# Fitting a nanobody to a RelE/ParE family toxin

How does a binder grip a surface where acidic and basic side chains lie among greasy and aromatic ones? It must cover the nonpolar groups without leaving buried polar groups unpaired. That is the problem posed by this site on a bacterial RelE/ParE family toxin from a type II toxin-antitoxin system.

Target: MLRYRIAPLARADIRAILAHSNLTFGNLARLRYEALIVQAIRDIAAAPHRFGSVERPELRGWTYHLRHSRERVRVAGEAVHSPRHLLLYRLEPGVVGIVRVLHDAMDVEQHVSRDDSP

Starting nanobody: EVQLVESGGGLVQPGGSLTLSCAASGFTFSINQMAWYRQAPGKKRELVAGISSRGSATYMDSVKGRFTISRDNAKNSVYLQMNSLRAEDTAVYYCAALVYSRTSPAGFPEYWGQGTLVTVSS

Computed backbone of the complex, before any changes:
């Protein structure tokens, strides 16, 4: 299992997603979504080229939609029903770097190019 | 044009085995991810098994240890070996390709076959 690192922009993305989940659906929904994000990060750290992991050369990285980890996590007996976010990550020797967490309706290339120029 | 053609469905007794095949054309098979989904009457379509371009497989919990997904890049084909079949495995099974582009939603299959029916009944 690789180590993982969450970049400052990705941490900000996660905070915004969880705040929206809490305001819209309540604290239990937020806890479920948080557990799903954590599980998805662990899943790609265990196998960074897994099913659901898409190489994105134009982003110099990989994307992984949270839906692919949905069934492995339940809080109070329920999984997140319809996750709408993906992880953008990059691989370094022994480390998975989480670069962004973006809504699946976003133009990922546009958001990454502005915020993540190496 | 992308085409996914499933075959191998049929009627089988509980405890039996069946192999589904999906022949793919119209895209670069070896770099794309493939999956089997199923849909029983009155239920949502669900992921049964997926396989990455590098051969990493994932399974829904209820089929782990009974089903095996595999791919043959030389034949542009993906397979689902189903063993120890149960009545609850009765469904239409769909082959799907996750062929990503910059403009499509990430993580969703872009292309689907027409499906093959599997019936598990005494």
């Amino acid at each position: 299992m690789l180590r993982y690192r969450i970049a400052p922009l990705a941490r900000a993305d996660i905070r915004a997603i969880l705040a929206h989940s809490n305001l819209t659906f309540g604290n239990l929904a937020r806890l479920r979504y948080e557990a799903l994000i954590v599980q998805a990060i662990r899943d790609i750290a265990a196998a960074p080229h897994r099913f659901g992991s898409v190489e994105r050369p134009e982003l110099r990285g990989w994307t992984y939609h949270l839906r692919h980890s949905r069934e492995r996590v339940r809080v109070a007996g329920e999984a997140v029903h319809s996750p709408r976010h993906l992880l953008l990550y990059r691989l370094e020797p022994g480390v998975v770097g989480i670069v962004r967490v973006l809504h699946d309706a976003m133009d990922v290339e546009q958001h990454v190019s502005r915020d993540d120029s190496p | 044009e992308v085409q996914l053609v499933e075959s191998g469905g049929g009627l089988v007794q509980p405890g039996g085995s069946l192999t589904l095949s999906c022949a793919a054309s119209g895209f670069t098979f070896s770099i794309n991810q493939m999956a089997w989904y199923r849909q029983a009457p009155g239920k949502k379509r669900e992921l049964v098994a997926g396989i990455s371009s590098r051969g990493s497989a994932t399974y829904m919990d209820s089929v782990k240890g009974r089903f095996t997904i595999s791919r043959d890049n030389a034949k542009n084909s993906v397979y689902l070996q189903m063993n120890s079949l149960r009545a609850e495995d009765t469904a239409v099974y769909y082959c799907a390709a996750l062929v990503y582009s910059r403009t499509s939603p990430a993580g969703f299959p872009e292309y689907w076959g027409q499906g093959t029916l599997v019936t598990v009944s005494s």

All structures and binding effects here are computed predictions, so experiments might show something different. Residues are numbered sequentially along each chain, not by an antibody scheme. Each trial edits the reference, the best design so far, which changes only when an edit is carried forward.

## Trial 1

Q: Binder R102 lies in CDR3, with unknown contacts because the starting design has no reliable pose. How would you describe the impact of R102G on binding?

A: Negative, the prediction says. The variant cannot be placed reliably either, so contacts offer no explanation.

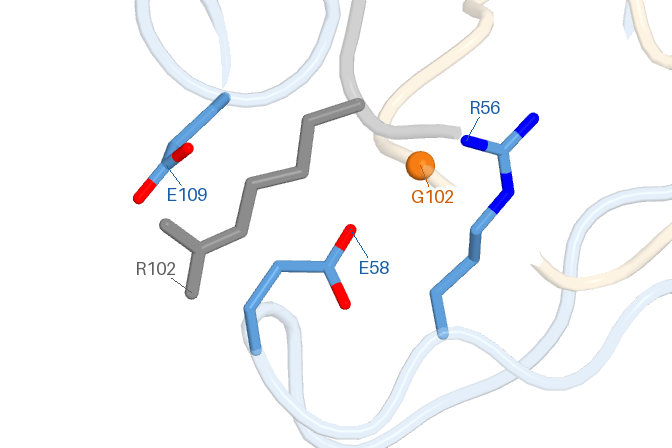
R102G near target R56, E58 and E109, with the old side chain gray, the new one orange and target residues blue. In every panel, a dashed line is a polar contact in that particular model; only those that persist from model to model count as bonds in the text.

## Trial 2

Q: G107, also in CDR3, has no known partners yet. If G107N were made, would you call the result a stronger or weaker binder?

A: Neither; predicted binding is comparable, and the pose remains uncertain.

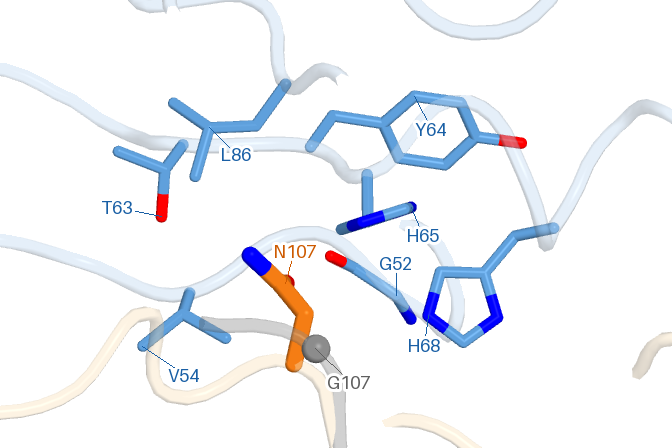
G107N near target V54, H65 and H68.

## Trial 3

Q: The contacts of S56 in CDR2 are likewise unknown. Does S56I improve binding, or is it a liability?

A: It improves predicted binding and is carried forward. A credible pose emerges, with I56 against target H49 and R50. Isoleucine probably offers the histidine ring and arginine stem a nonpolar surface that serine lacks.

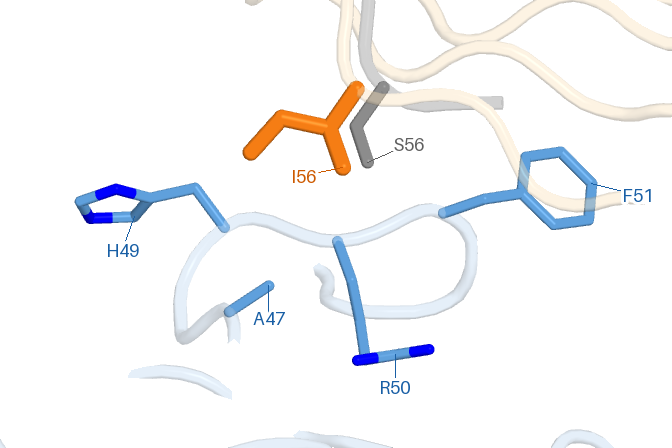
S56I near target H49, R50 and F51.

## Trial 4

Q: A106 in CDR3 grazes target H65. Could you assess whether A106V makes a better or a worse binder?

A: Neither; it is predicted to stay comparable. Valine also just grazes H65, so its extra carbons appear to go unused.

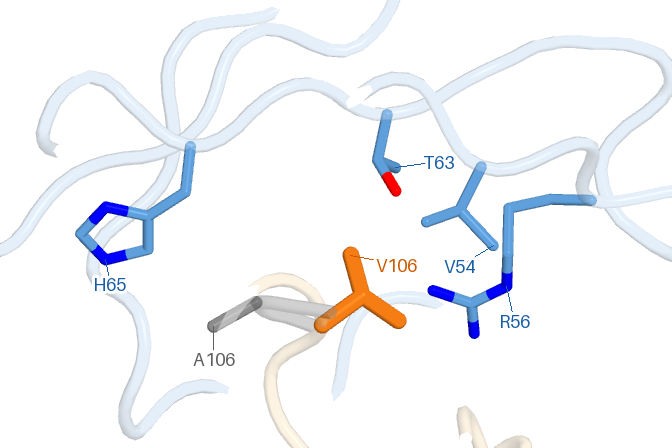
A106V near target T63 and H65.

## Trial 5

Q: In the current reference, G107 in CDR3 brushes target V54 and H68. What impact does G107N have now?

A: Negligible, by prediction. N107 rests on target V54 and binder T58 meets target F51, but the added contacts bring no evident benefit.

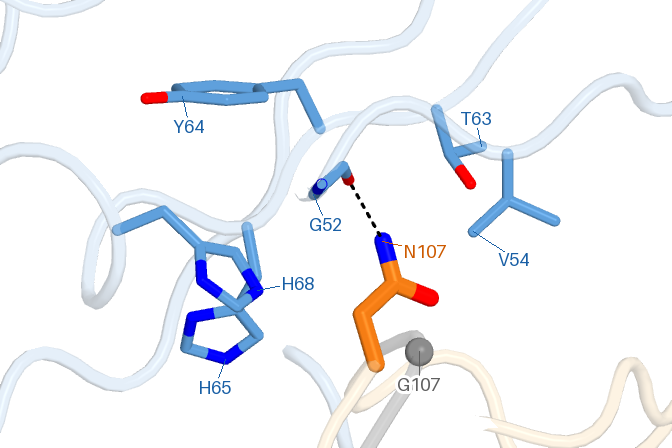
G107N near target G52, V54 and H68.

## Trial 6

Q: Q33 in CDR1 lies against target F51 and hydrogen-bonds to the backbone of target G52 and S53. Would Q33I give a stronger or weaker binder?

A: Far weaker, as computed, with no dependable pose. Isoleucine cannot replace the amide's hydrogen bonds, which likely anchor the binder on this loop.

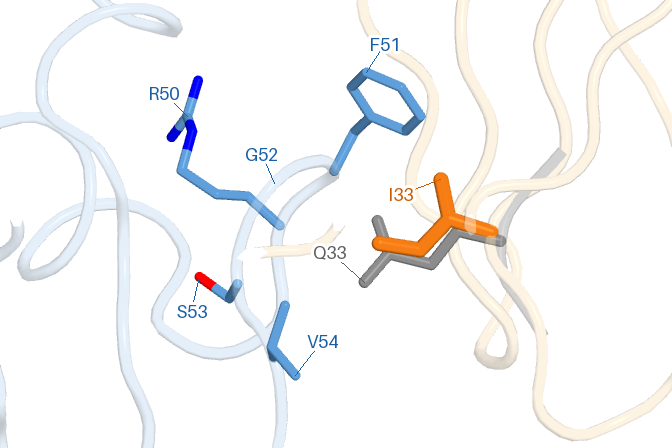
Q33I, laid onto the earlier pose, near target F51, G52 and S53.

## Trial 7

Q: F108 in CDR3 leans on target R67. Does F108R improve binding, or is it a liability?

A: Neither; it is modelled as neutral. The arginine still contacts target R67 but brings like charge near it and target R84, while binder T58 meets target F51. Packing may offset the repulsion.

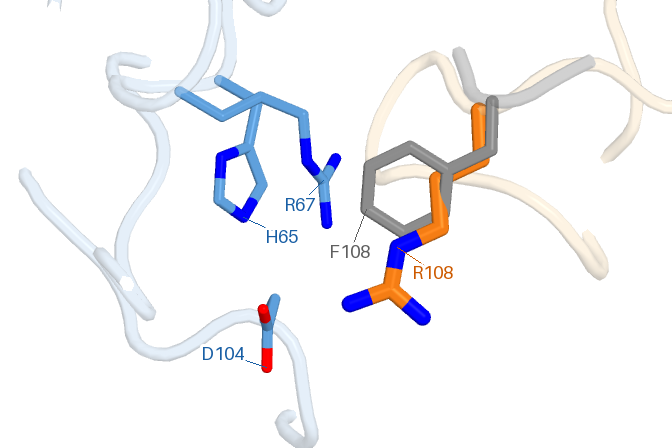
F108R near target H65, R67 and D104.

## Trial 8

Q: A106 in CDR3 makes only glancing contact with target H65. Does A106S turn this into a better or a worse binder?

A: Neither; expected binding stays comparable. Serine skims H65 too, suggesting that this position tolerates small side chains of either polarity.

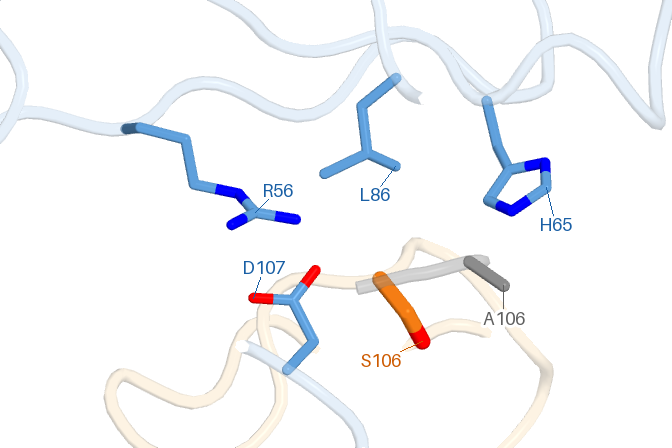
A106S near target R56 and H65.

## Trial 9

Q: R54 in CDR2 lies along target H49 and hydrogen-bonds to it. How would you describe the impact of R54S?

A: Negative, according to the prediction, and the pose becomes uncertain. Serine is probably too short to keep those contacts.

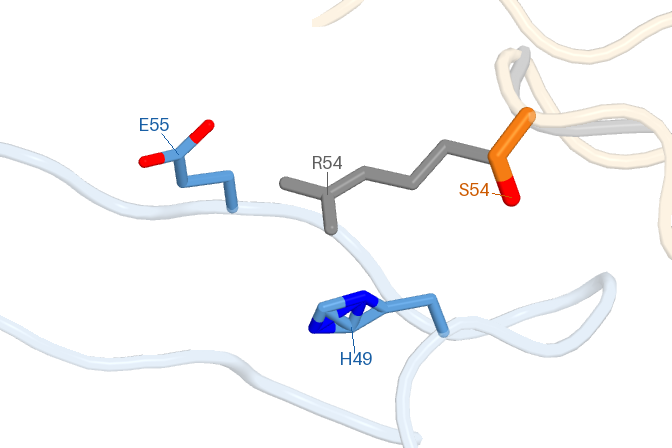
R54S near target H49 and E55.

## Trial 10

Q: I51 in CDR2 brushes target F51, and F108 in CDR3 rests on target R67. With I51L and F108Y together, is the binder stronger or weaker?

A: Stronger, as predicted, and both edits are carried forward. L51 and Y108 keep the old contacts, which leaves the gain unexplained, and neither edit can be credited alone.

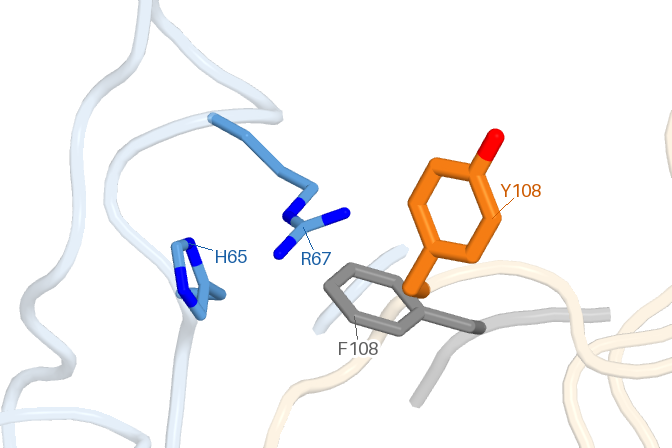
F108Y near target H65 and R67.

## Trial 11

Q: In CDR2, G50 grazes target F51, while R54 now contacts target H49 and W62 and forms a salt bridge with target E55. Do G50L and R54T together improve binding, or are they a liability?

A: They are a large predicted liability, leaving no trustworthy pose. Leucine may crowd F51, and threonine cannot form the salt bridge, but the effects cannot be separated.

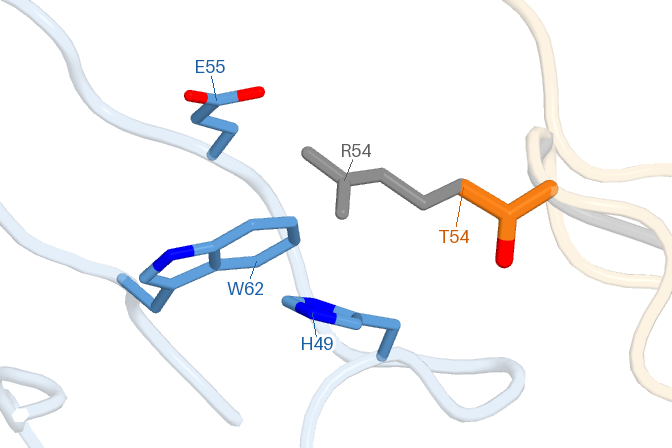
R54T, laid onto the earlier pose, near target H49, E55 and W62.

## Trial 12

Q: With R54 in CDR2 touching target H49, E55 and W62, could you assess whether R54M makes a better or a worse binder?

A: A worse one, by prediction. Methionine keeps H49 but loses W62 and E55, although binder R102 gains a salt bridge with target E58. Taken with R54S, this suggests that length alone cannot replace arginine's charged tip.

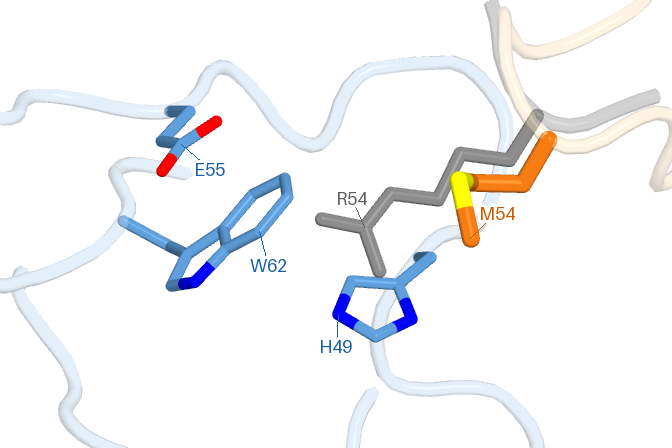
R54M near target H49, E55 and W62.

## Trial 13

Q: R102 in CDR3 lies against target E58 and forms a salt bridge with target E109. What is the impact of R102N?

A: Negative, as modelled. Asparagine only skims target R56. Binder framework K44 no longer sits near the like charge of target R70, but losing both glutamate contacts probably matters more.

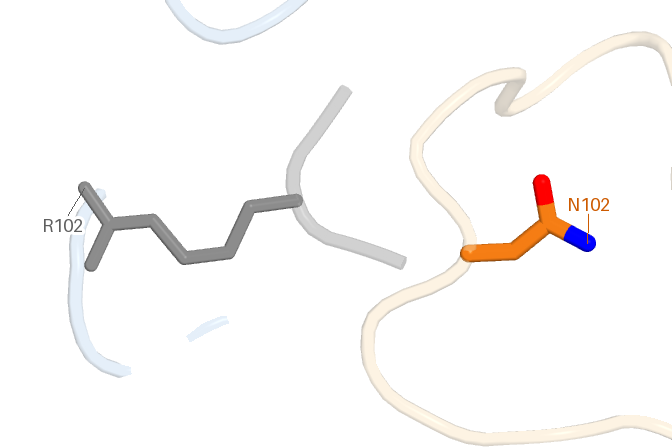
R102N, with the old binder laid onto the new pose and no target residue near enough to draw.

## Trial 14

Q: P109 in CDR3 has no consistent contact with the target. Would P109I give a stronger or weaker binder?

A: Far stronger in the prediction, and it is carried forward. I109 has no lasting contact either, but binder P105 and A106 gain backbone hydrogen bonds to target R56 and T63, respectively. Binder Y108 shifts its packing from target R67 to V54, and binder Y100 leaves target R56. Removing proline's backbone constraint may let the loop settle more favorably.

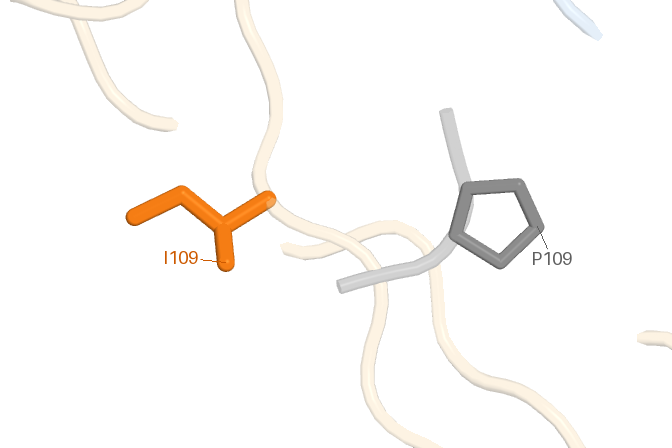
P109I, with the old binder laid onto the new pose and no target residue near enough to draw.

## Trial 15

Q: P105 in CDR3 touches target D104 and makes a backbone hydrogen bond to target R56. Does P105W improve binding, or is it a liability?

A: It is a severe predicted liability. Tryptophan keeps that bond, spreads over target L102 and D104 through V108, and hydrogen-bonds to the backbone of target M106. These contacts do not explain the loss; perhaps the loop needs proline's rigidity here.

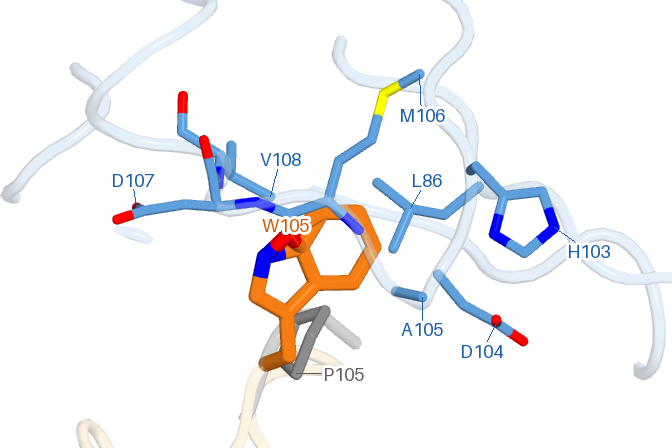
P105W near target D104, M106 and V108.

## Trial 16

Q: L98 in CDR3 presses against target F51. Does L98G make a better or a worse binder?

A: A far worse one, as computed. Glycine loses hold of the target, and the hydrogen bonds from binder Q33 to target S53 and binder A106 to target T63 vanish. Binder Y100 slides from target V54 to P57. Leucine likely both covers F51 and braces its neighbors.

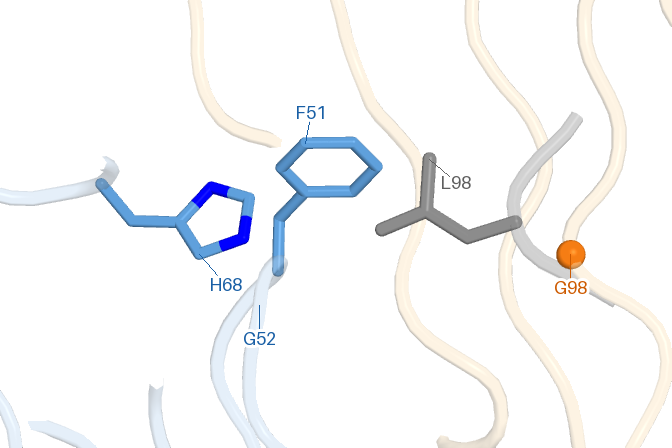
L98G near target F51, G52 and H68.

## Trial 17

Q: I56 in CDR2 rests on target H49 and R50, and R102 in CDR3 engages target E58 and E109. How would you describe the impact of I56S with R102S?

A: Negative, by prediction. S56 trades packing for a hydrogen bond to the H49 backbone, S102 merely brushes target R56 and E58, and binder K44 meets target H81. Earlier trials suggest that both edits could contribute.

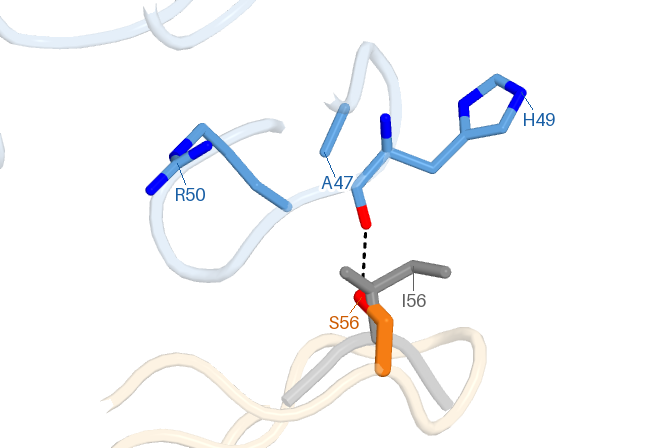
I56S near target A47, H49 and R50.

## Trial 18

Q: Y108 in CDR3 sits on target V54 and hydrogen-bonds to target R67 and H68. Would Y108G give a stronger or weaker binder?

A: Far weaker, as modelled. Glycine keeps none of these contacts, and binder S52 loses target H49 and R50. New packing by binder Q33, Y100 and P105 apparently cannot replace a large side chain here.

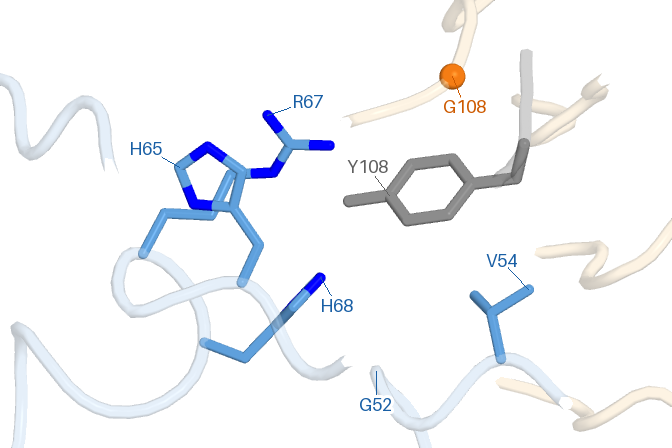
Y108G near target V54, R67 and H68.

## Trial 19

Q: S52 in CDR2 hydrogen-bonds to the backbone of target H49 and touches target R50. Does S52R improve binding, or is it a liability?

A: It is a predicted liability. R52 contacts target H49, R50, F51 and W62 and bonds to the backbone of target S53. However, binder R54 loses its packing and salt bridge, so the new arginine probably displaces a more useful one.

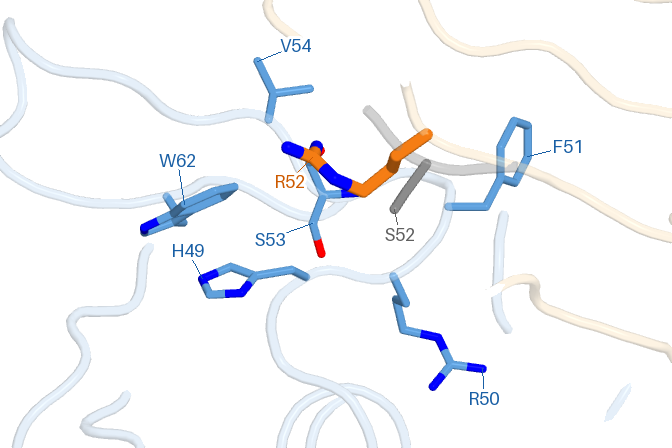
S52R near target H49, F51 and W62.

## What this target wants

The best design carries I51L, S56I, F108Y and P109I. It has a confidently modelled interface and is predicted to bind far better than the start.

Final nanobody: EVQLVESGGGLVQPGGSLTLSCAASGFTFSINQMAWYRQAPGKKRELVAGLSSRGIATYMDSVKGRFTISRDNAKNSVYLQMNSLRAEDTAVYYCAALVYSRTSPAGYIEYWGQGTLVTVSS

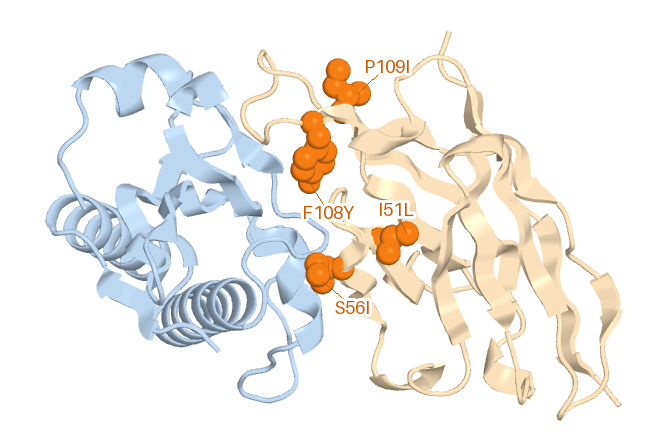
The final complex, with the target pale blue, the binder pale orange and side chains that differ from the start as orange spheres.

Around the target loop from H49 to S53, the predictions favor nonpolar packing from binder I56 and L98, with hydrogen bonds to the target backbone from binder Q33 and a small S52. They favor arginines at binder positions 54 and 102, paired with target E55 and E109.

In CDR3, they favor proline at 105, isoleucine over proline at 109, and a large side chain at 108, where tyrosine offers both packing and hydrogen bonds. Binder positions 106 and 107 tolerate the modest edits tried.

The predictions argue against cutting binder L98 or Y108 down to glycine, making Q33 nonpolar, removing the charge from either arginine, or adding bulk at 52 or 105, even when that bulk touches more of the target.